Scientist: The target is a BTB domain-containing protein from Bilateria, with this sequence: MADLADDAVLFQASDFPSQGYSLMQDIRRQGKLCDVTLKVGDHKFTAHRIVLAATIPYFHAMFTHDMVECKQDEISIQGIEPSALEAMVNYAYCGQVQMDVTNVQSLLVAASFLQLHPVKEACCSFLEDR

The starting minibinder is: SLMKEFIKDNADNVGEKNIKNLKITMKTIAEELEKRGKLSKEAQIEIKEFRKELSKKDLDLKEIKELAEKFVKIL

All structures and binding outcomes here come from computation rather than measurement.

The first trial is K to E at binder position 20, in helix 2, where the lysine has no lasting contact with the target. What would you expect?

Colleague: Expect roughly unchanged binding. The glutamate finds no steady partner either, which probably explains why reversing the charge matters so little. The starting design remains the running best.

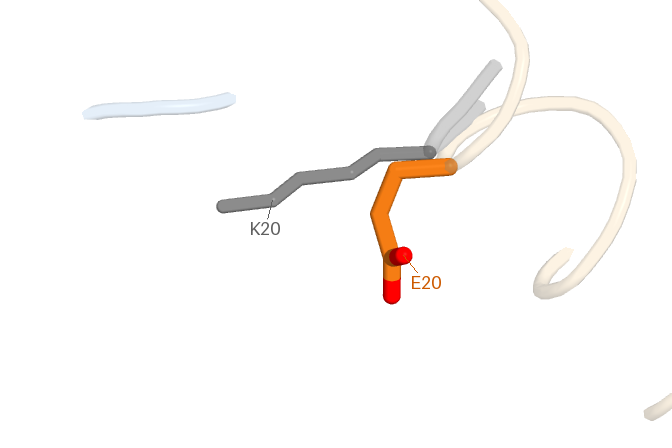
Binder K20E, with the old side chain gray and the new one orange; target residues, blue in close-ups, are too distant to appear here. The close-ups each come from a single predicted structure, whose polar contacts are dashed; some don't hold up in repeat predictions, and the text doesn't count them.

Scientist: Binder K35, in helix 2, forms a salt bridge with target E121. Does K to A at position 35 favour or disfavour binding?

Colleague: It does neither in the prediction, so K35 stays. Alanine gives up the bridge, and a backbone hydrogen bond between binder L2 and target L127 also goes. The bridge seems dispensable, as ion pairs exposed to water often are.

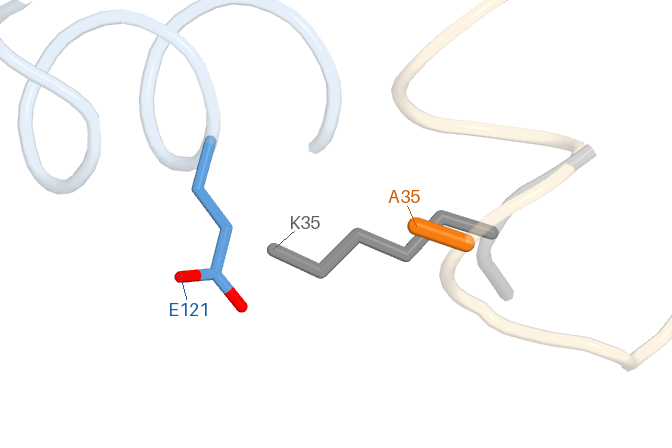
Binder K35A beside target E121.

Scientist: In binder helix 1, F6 rests against target V104, Q105 and L127, while I24 in helix 2 meets target V109. Can I order F to Y at position 6 with I to N at position 24 without losing binding?

Colleague: No, predicted binding drops sharply, and the pair is discarded. The binder cannot be placed reliably, so its new contacts are unknown. Both substitutions bring polar groups to greasy contacts, a plausible cost, but their effects cannot be separated.

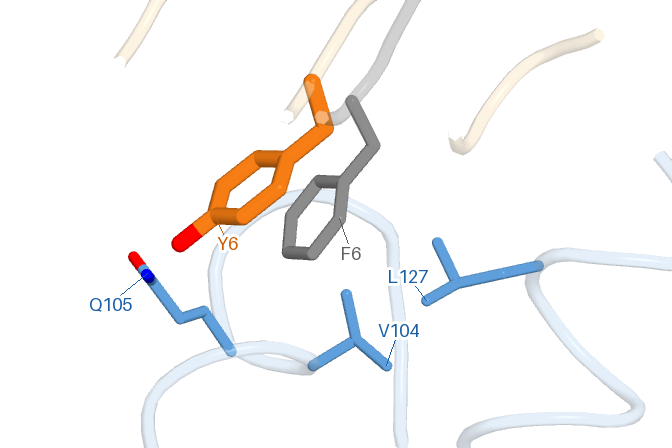
Binder F6Y, overlaid on the earlier pose, with target V104, Q105 and L127.

Scientist: Would F to D at position 6, with L to M at position 22, tighten or loosen the grip? Binder F6 has those same contacts, and L22 in helix 2 only grazes target Q105.

Colleague: Loosen it greatly, the prediction says, and neither is kept. Again no trustworthy arrangement emerges. Burying a charged aspartate against valine and leucine is the likelier problem, though the methionine may contribute.

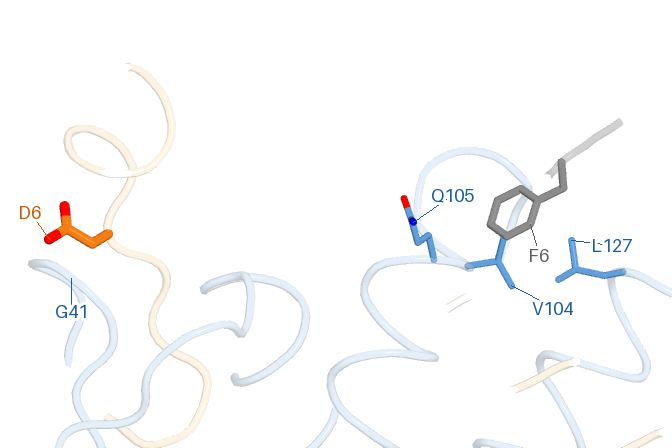
Binder F6D, overlaid on the earlier pose, with target G41, V104, Q105 and L127.

Scientist: Binder R36, in helix 2, hydrogen bonds to the target's E121 backbone and S125, and pairs with its E128. If R to G at position 36 came with F to Q at position 6, would binding remain the same?

Colleague: No, it is predicted to fall steeply, so both are dropped. Binder Q6 trades the ring's packing for a hydrogen bond to the target's V101 backbone, and G36 holds nothing. Binder L2 gains target F126 but loses its backbone bond to L127, while binder T25 and E32 stop nestling against target L108 and E121, respectively. Lost packing, lost polar bonds and glycine's tendency to loosen helices could all matter.

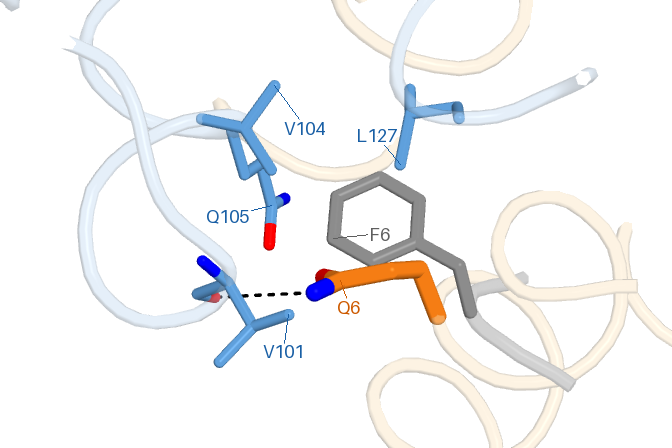
Binder F6Q among target V101, V104, Q105 and L127.

Scientist: Binder N21, in helix 2, lies against target V109. What would you expect from N to V at position 21?

Colleague: Expect weaker binding, so N21 stays. The valine leans on target Q105 instead, and binder T25 loses its contact with target L108. Valine branches close to the backbone, which may disturb how this helix sits.

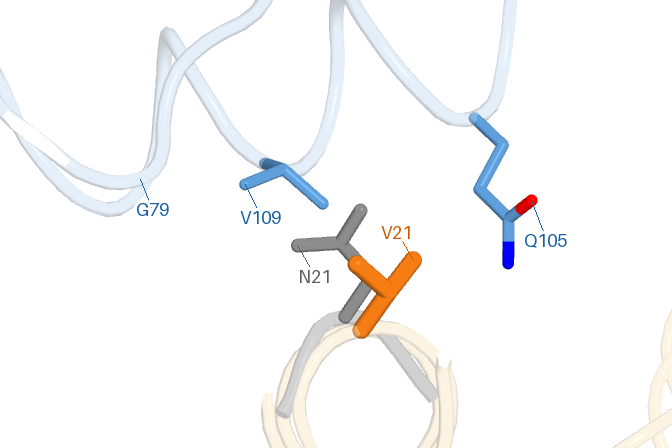
Binder N21V with target G79, Q105 and V109.

Scientist: Binder L2, in helix 1, makes backbone hydrogen bonds with target L127 and R130 and rests against R130. Does L to A at position 2 favour binding when combined with R to M at position 36, replacing the partner of target E121, S125 and E128?

Colleague: It strongly disfavours predicted binding, and the pair is set aside. No dependable placement is found. Alanine offers less packing surface and methionine cannot form arginine's salt bridge, so either or both could be responsible.

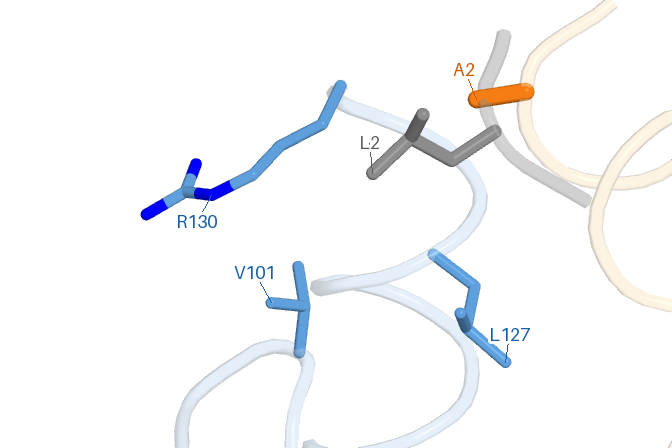
Binder L2A, overlaid on the earlier pose, with target V101, L127 and R130.

Scientist: Can I safely order I to V at position 24, trimming the binder side chain that touches target V109?

Colleague: Yes, binding is expected to hold steady, though the running best keeps I24. Valine still reaches target V109, suggesting that isoleucine's extra carbon adds little.

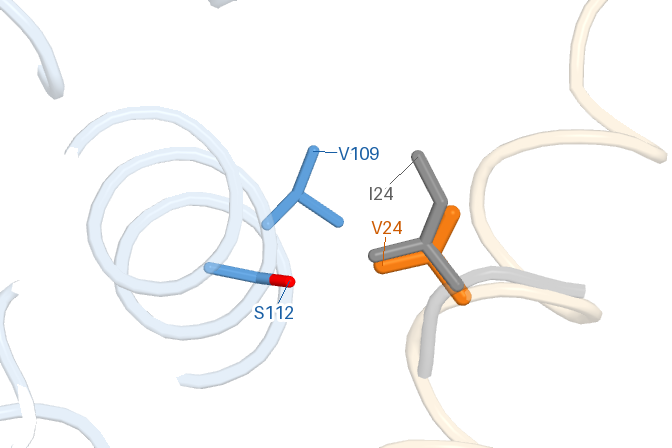
Binder I24V with target V109 and S112.

Scientist: Binder E32, in helix 2, touches target C124 and the likewise negative E121. Would E to Y at position 32 tighten or loosen the grip?

Colleague: Tighten it, by prediction, and this becomes the running best. Y32 lies against target C124 and hydrogen bonds to E128. Removing charge repulsion while adding a ring and a hydrogen bond donor probably outweighs the losses: binder I29's packing with target L108, binder K35's bridge to target E121, and binder R36's bond to that glutamate's backbone.

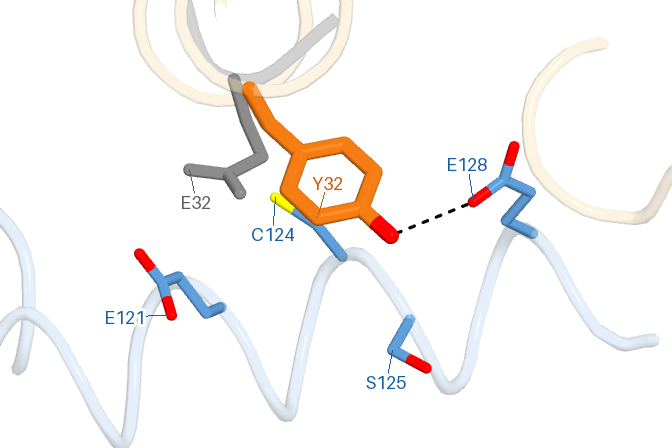
Binder E32Y with target E121, C124, S125 and E128.

Scientist: Binder N21 still meets target V109. If N to A at position 21 were the only difference from the running best, would binding remain the same?

Colleague: Yes, modelled binding is about the same, and N21 is retained. Alanine just brushes target V109, and binder M3 loses its backbone bond to target L127. The asparagine appears inessential, so valine's earlier cost may have come from its shape.

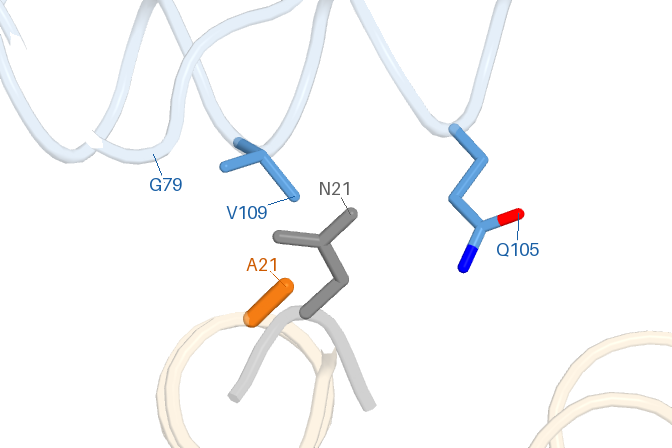
Binder N21A with target G79, Q105 and V109.

Scientist: In binder helix 2, T28 touches target L108 and K120 and hydrogen bonds to S112, while I29 now only skims target L108, C124 and L127. What would you expect from T to A at position 28 with I to L at position 29?

Colleague: Expect stronger binding, and both join the running best. Binder A28 keeps only target L108, while binder L29 settles against target C124 and L127. Binder Y32 gains target S125, and binder M3 loses target C124. Both new residues suit helices and may allow a closer fit, but neither can take the credit alone.

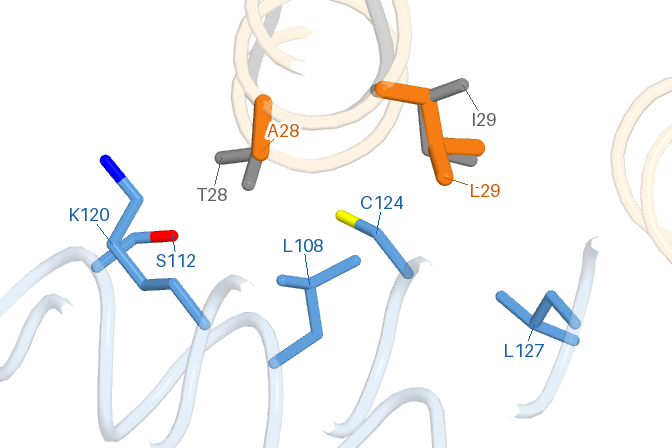
Binder T28A and I29L with target L108, S112, K120, C124 and L127.

Scientist: Binder E5, in helix 1, has no stable target partner. Does E to K at position 5 favour or disfavour binding?

Colleague: Neither, as computed, and E5 stays. Lysine also makes no lasting contact, so the target probably senses little of the charge reversal.

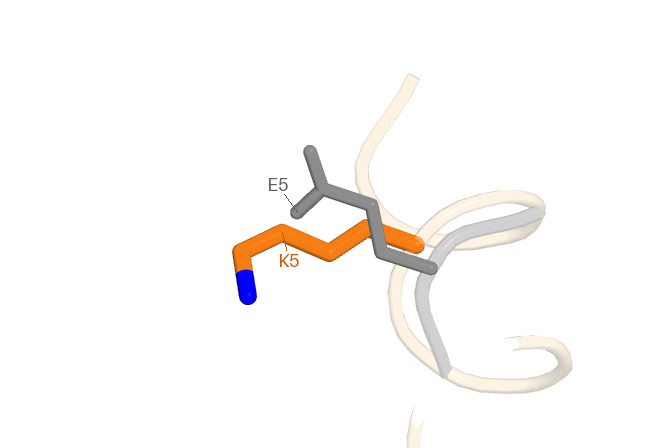
Binder E5K, with no target residue near enough to show.

Scientist: Binder N10, in helix 1, hydrogen bonds to target Q105. Can I order N to S at position 10 without worrying about binding?

Colleague: Yes, predicted binding holds, although the substitution is not adopted. The shorter serine scarcely reaches target Q105. The lost bond may be worth little because water can satisfy the same groups.

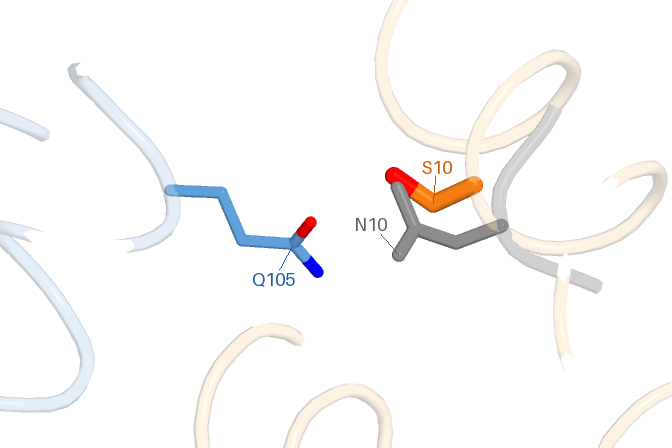
Binder N10S beside target Q105.

Scientist: Binder F6 now contacts target Q105 and L127, and binder I24 contacts target V109. Would F to W at position 6, with I to L at position 24, tighten or loosen the grip?

Colleague: Loosen it, according to the prediction, so neither carries forward. W6 adds target V104 to the old ring's contacts, L24 shifts to target S112, and binder L29 gains target L108. More contact need not mean a better fit: tryptophan may be too bulky, or leaving target V109 may be costly.

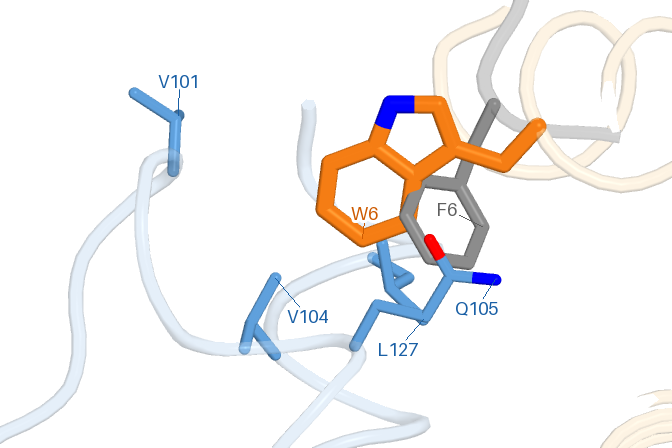
Binder F6W among target V101, V104, Q105 and L127.

Scientist: Binder M3, in helix 1, lies against target L127 and E128, with a backbone bond to L127. Binder T25, in helix 2, touches target L108. With M to F at position 3 and T to W at position 25, would binding remain the same?

Colleague: No, it is predicted to decrease, and the running best stands. F3 touches target C124, L127 and E128 but lacks the backbone bond. W25 spreads over target Q105, L108 and V109 and bonds to the Q105 backbone, while binder N10 loses its bond to that residue. Either large ring might push the helices out of their preferred seating.

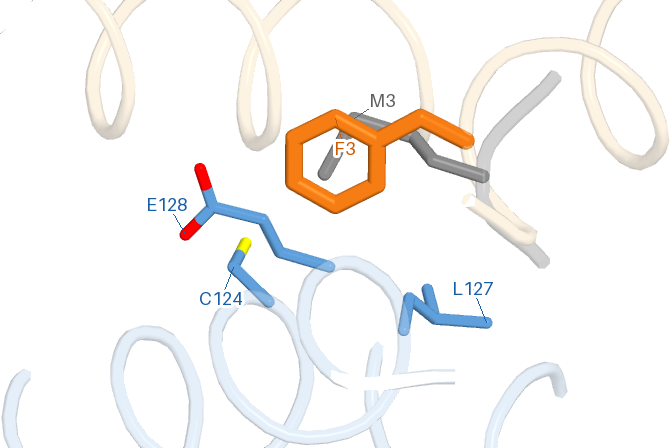
Binder M3F with target C124, L127 and E128.

Scientist: Binder K38 sits in a loop, without persistent target contact. What would you expect from K to R at position 38?

Colleague: Expect little change in binding, so K38 remains. Arginine keeps the charge and is equally unengaged, which likely explains it.

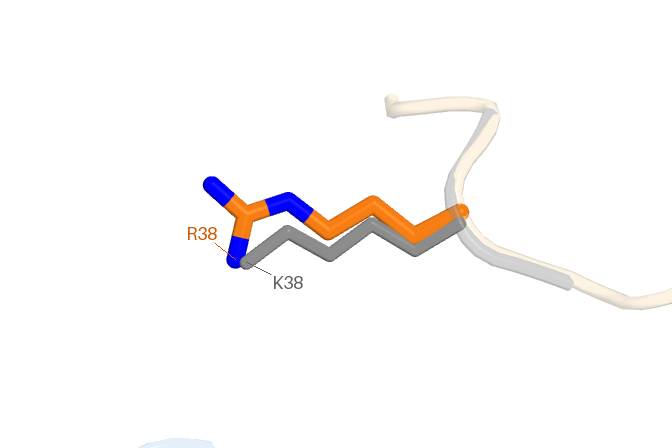
Binder K38R, with no target residue within drawing range.

Scientist: Binder L33, in helix 2, lightly brushes target E128. Does L to K at position 33 favour or disfavour binding?

Colleague: It is predicted to do neither, and L33 stays. Lysine forms a salt bridge with target E128, while binder L2 loses its backbone bond to target R130. These may cancel, or the bridge may simply add little.

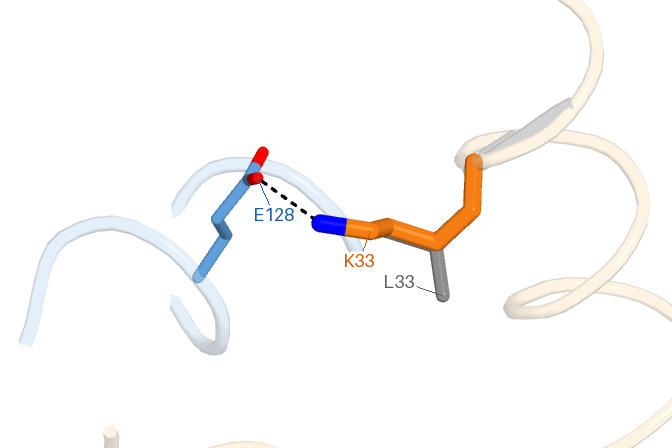
Binder L33K beside target E128.

Scientist: Binder A28 sits against target L108. Can I order A to F at position 28 without losing binding?

Colleague: No, computed binding is far weaker, so A28 stays. The ring meets target S112 and K120 instead of L108, and binder E31 loses its salt bridge to target K120. There is probably too little room for so large a side chain.

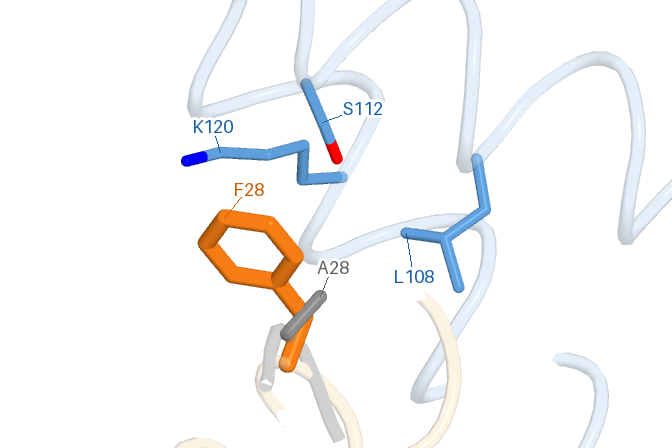
Binder A28F with target L108, S112 and K120.

Scientist: Would F to L at position 6, where the binder's ring meets target Q105 and L127, tighten or loosen the grip?

Colleague: Tighten it, in the prediction, and L6 enters the running best. Leucine keeps those partners, and binder L29 gains target L108. A smaller hydrophobic side chain may let the neighbouring helix settle closer.

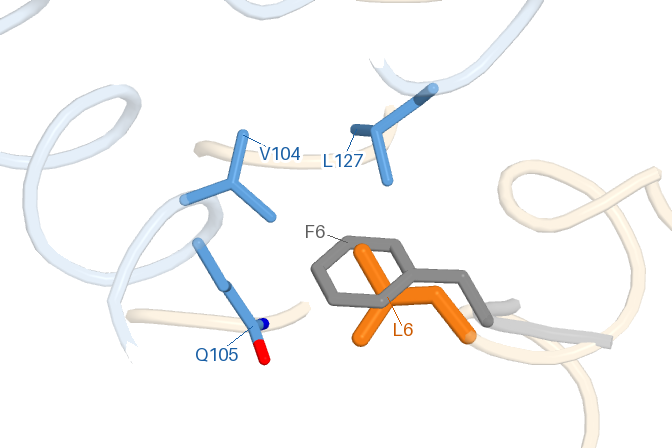
Binder F6L with target V104, Q105 and L127.

Scientist: Which design is best overall?

Colleague: The one carrying F to L at position 6, T to A at position 28, I to L at position 29 and E to Y at position 32. Its interface is modelled with confidence, and its predicted binding is far better than the starting design's: SLMKELIKDNADNVGEKNIKNLKITMKALAEYLEKRGKLSKEAQIEIKEFRKELSKKDLDLKEIKELAEKFVKIL

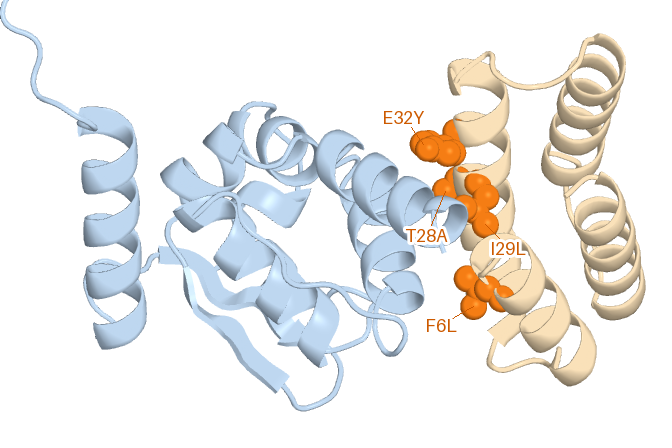
The final complex, with the target pale blue, the binder pale orange and the substituted side chains as orange spheres.

Scientist: What does this target want from a binder?

Colleague: The predictions favour moderately sized hydrophobic side chains: binder L2, M3 and L6 around target L127, binder L29 against target L108 and C124, and isoleucine or valine at binder position 24 against target V109. Position 28 seems to need something small. They also favour binder Y32 by target C124 and E128, in place of a negative charge near target E121. Binder R36 and E31 pair with target E128 and K120, respectively, though neither is tested alone. The substitutions at binder positions 5, 10, 20, 33, 35 and 38 make little predicted difference.

The predictions argue against a large ring at binder position 28 and valine at 21. Less certainly, since these come from paired substitutions, they discourage polar residues or tryptophan at 6, asparagine at 24, large aromatics at 3 and 25, and giving up L2 or R36.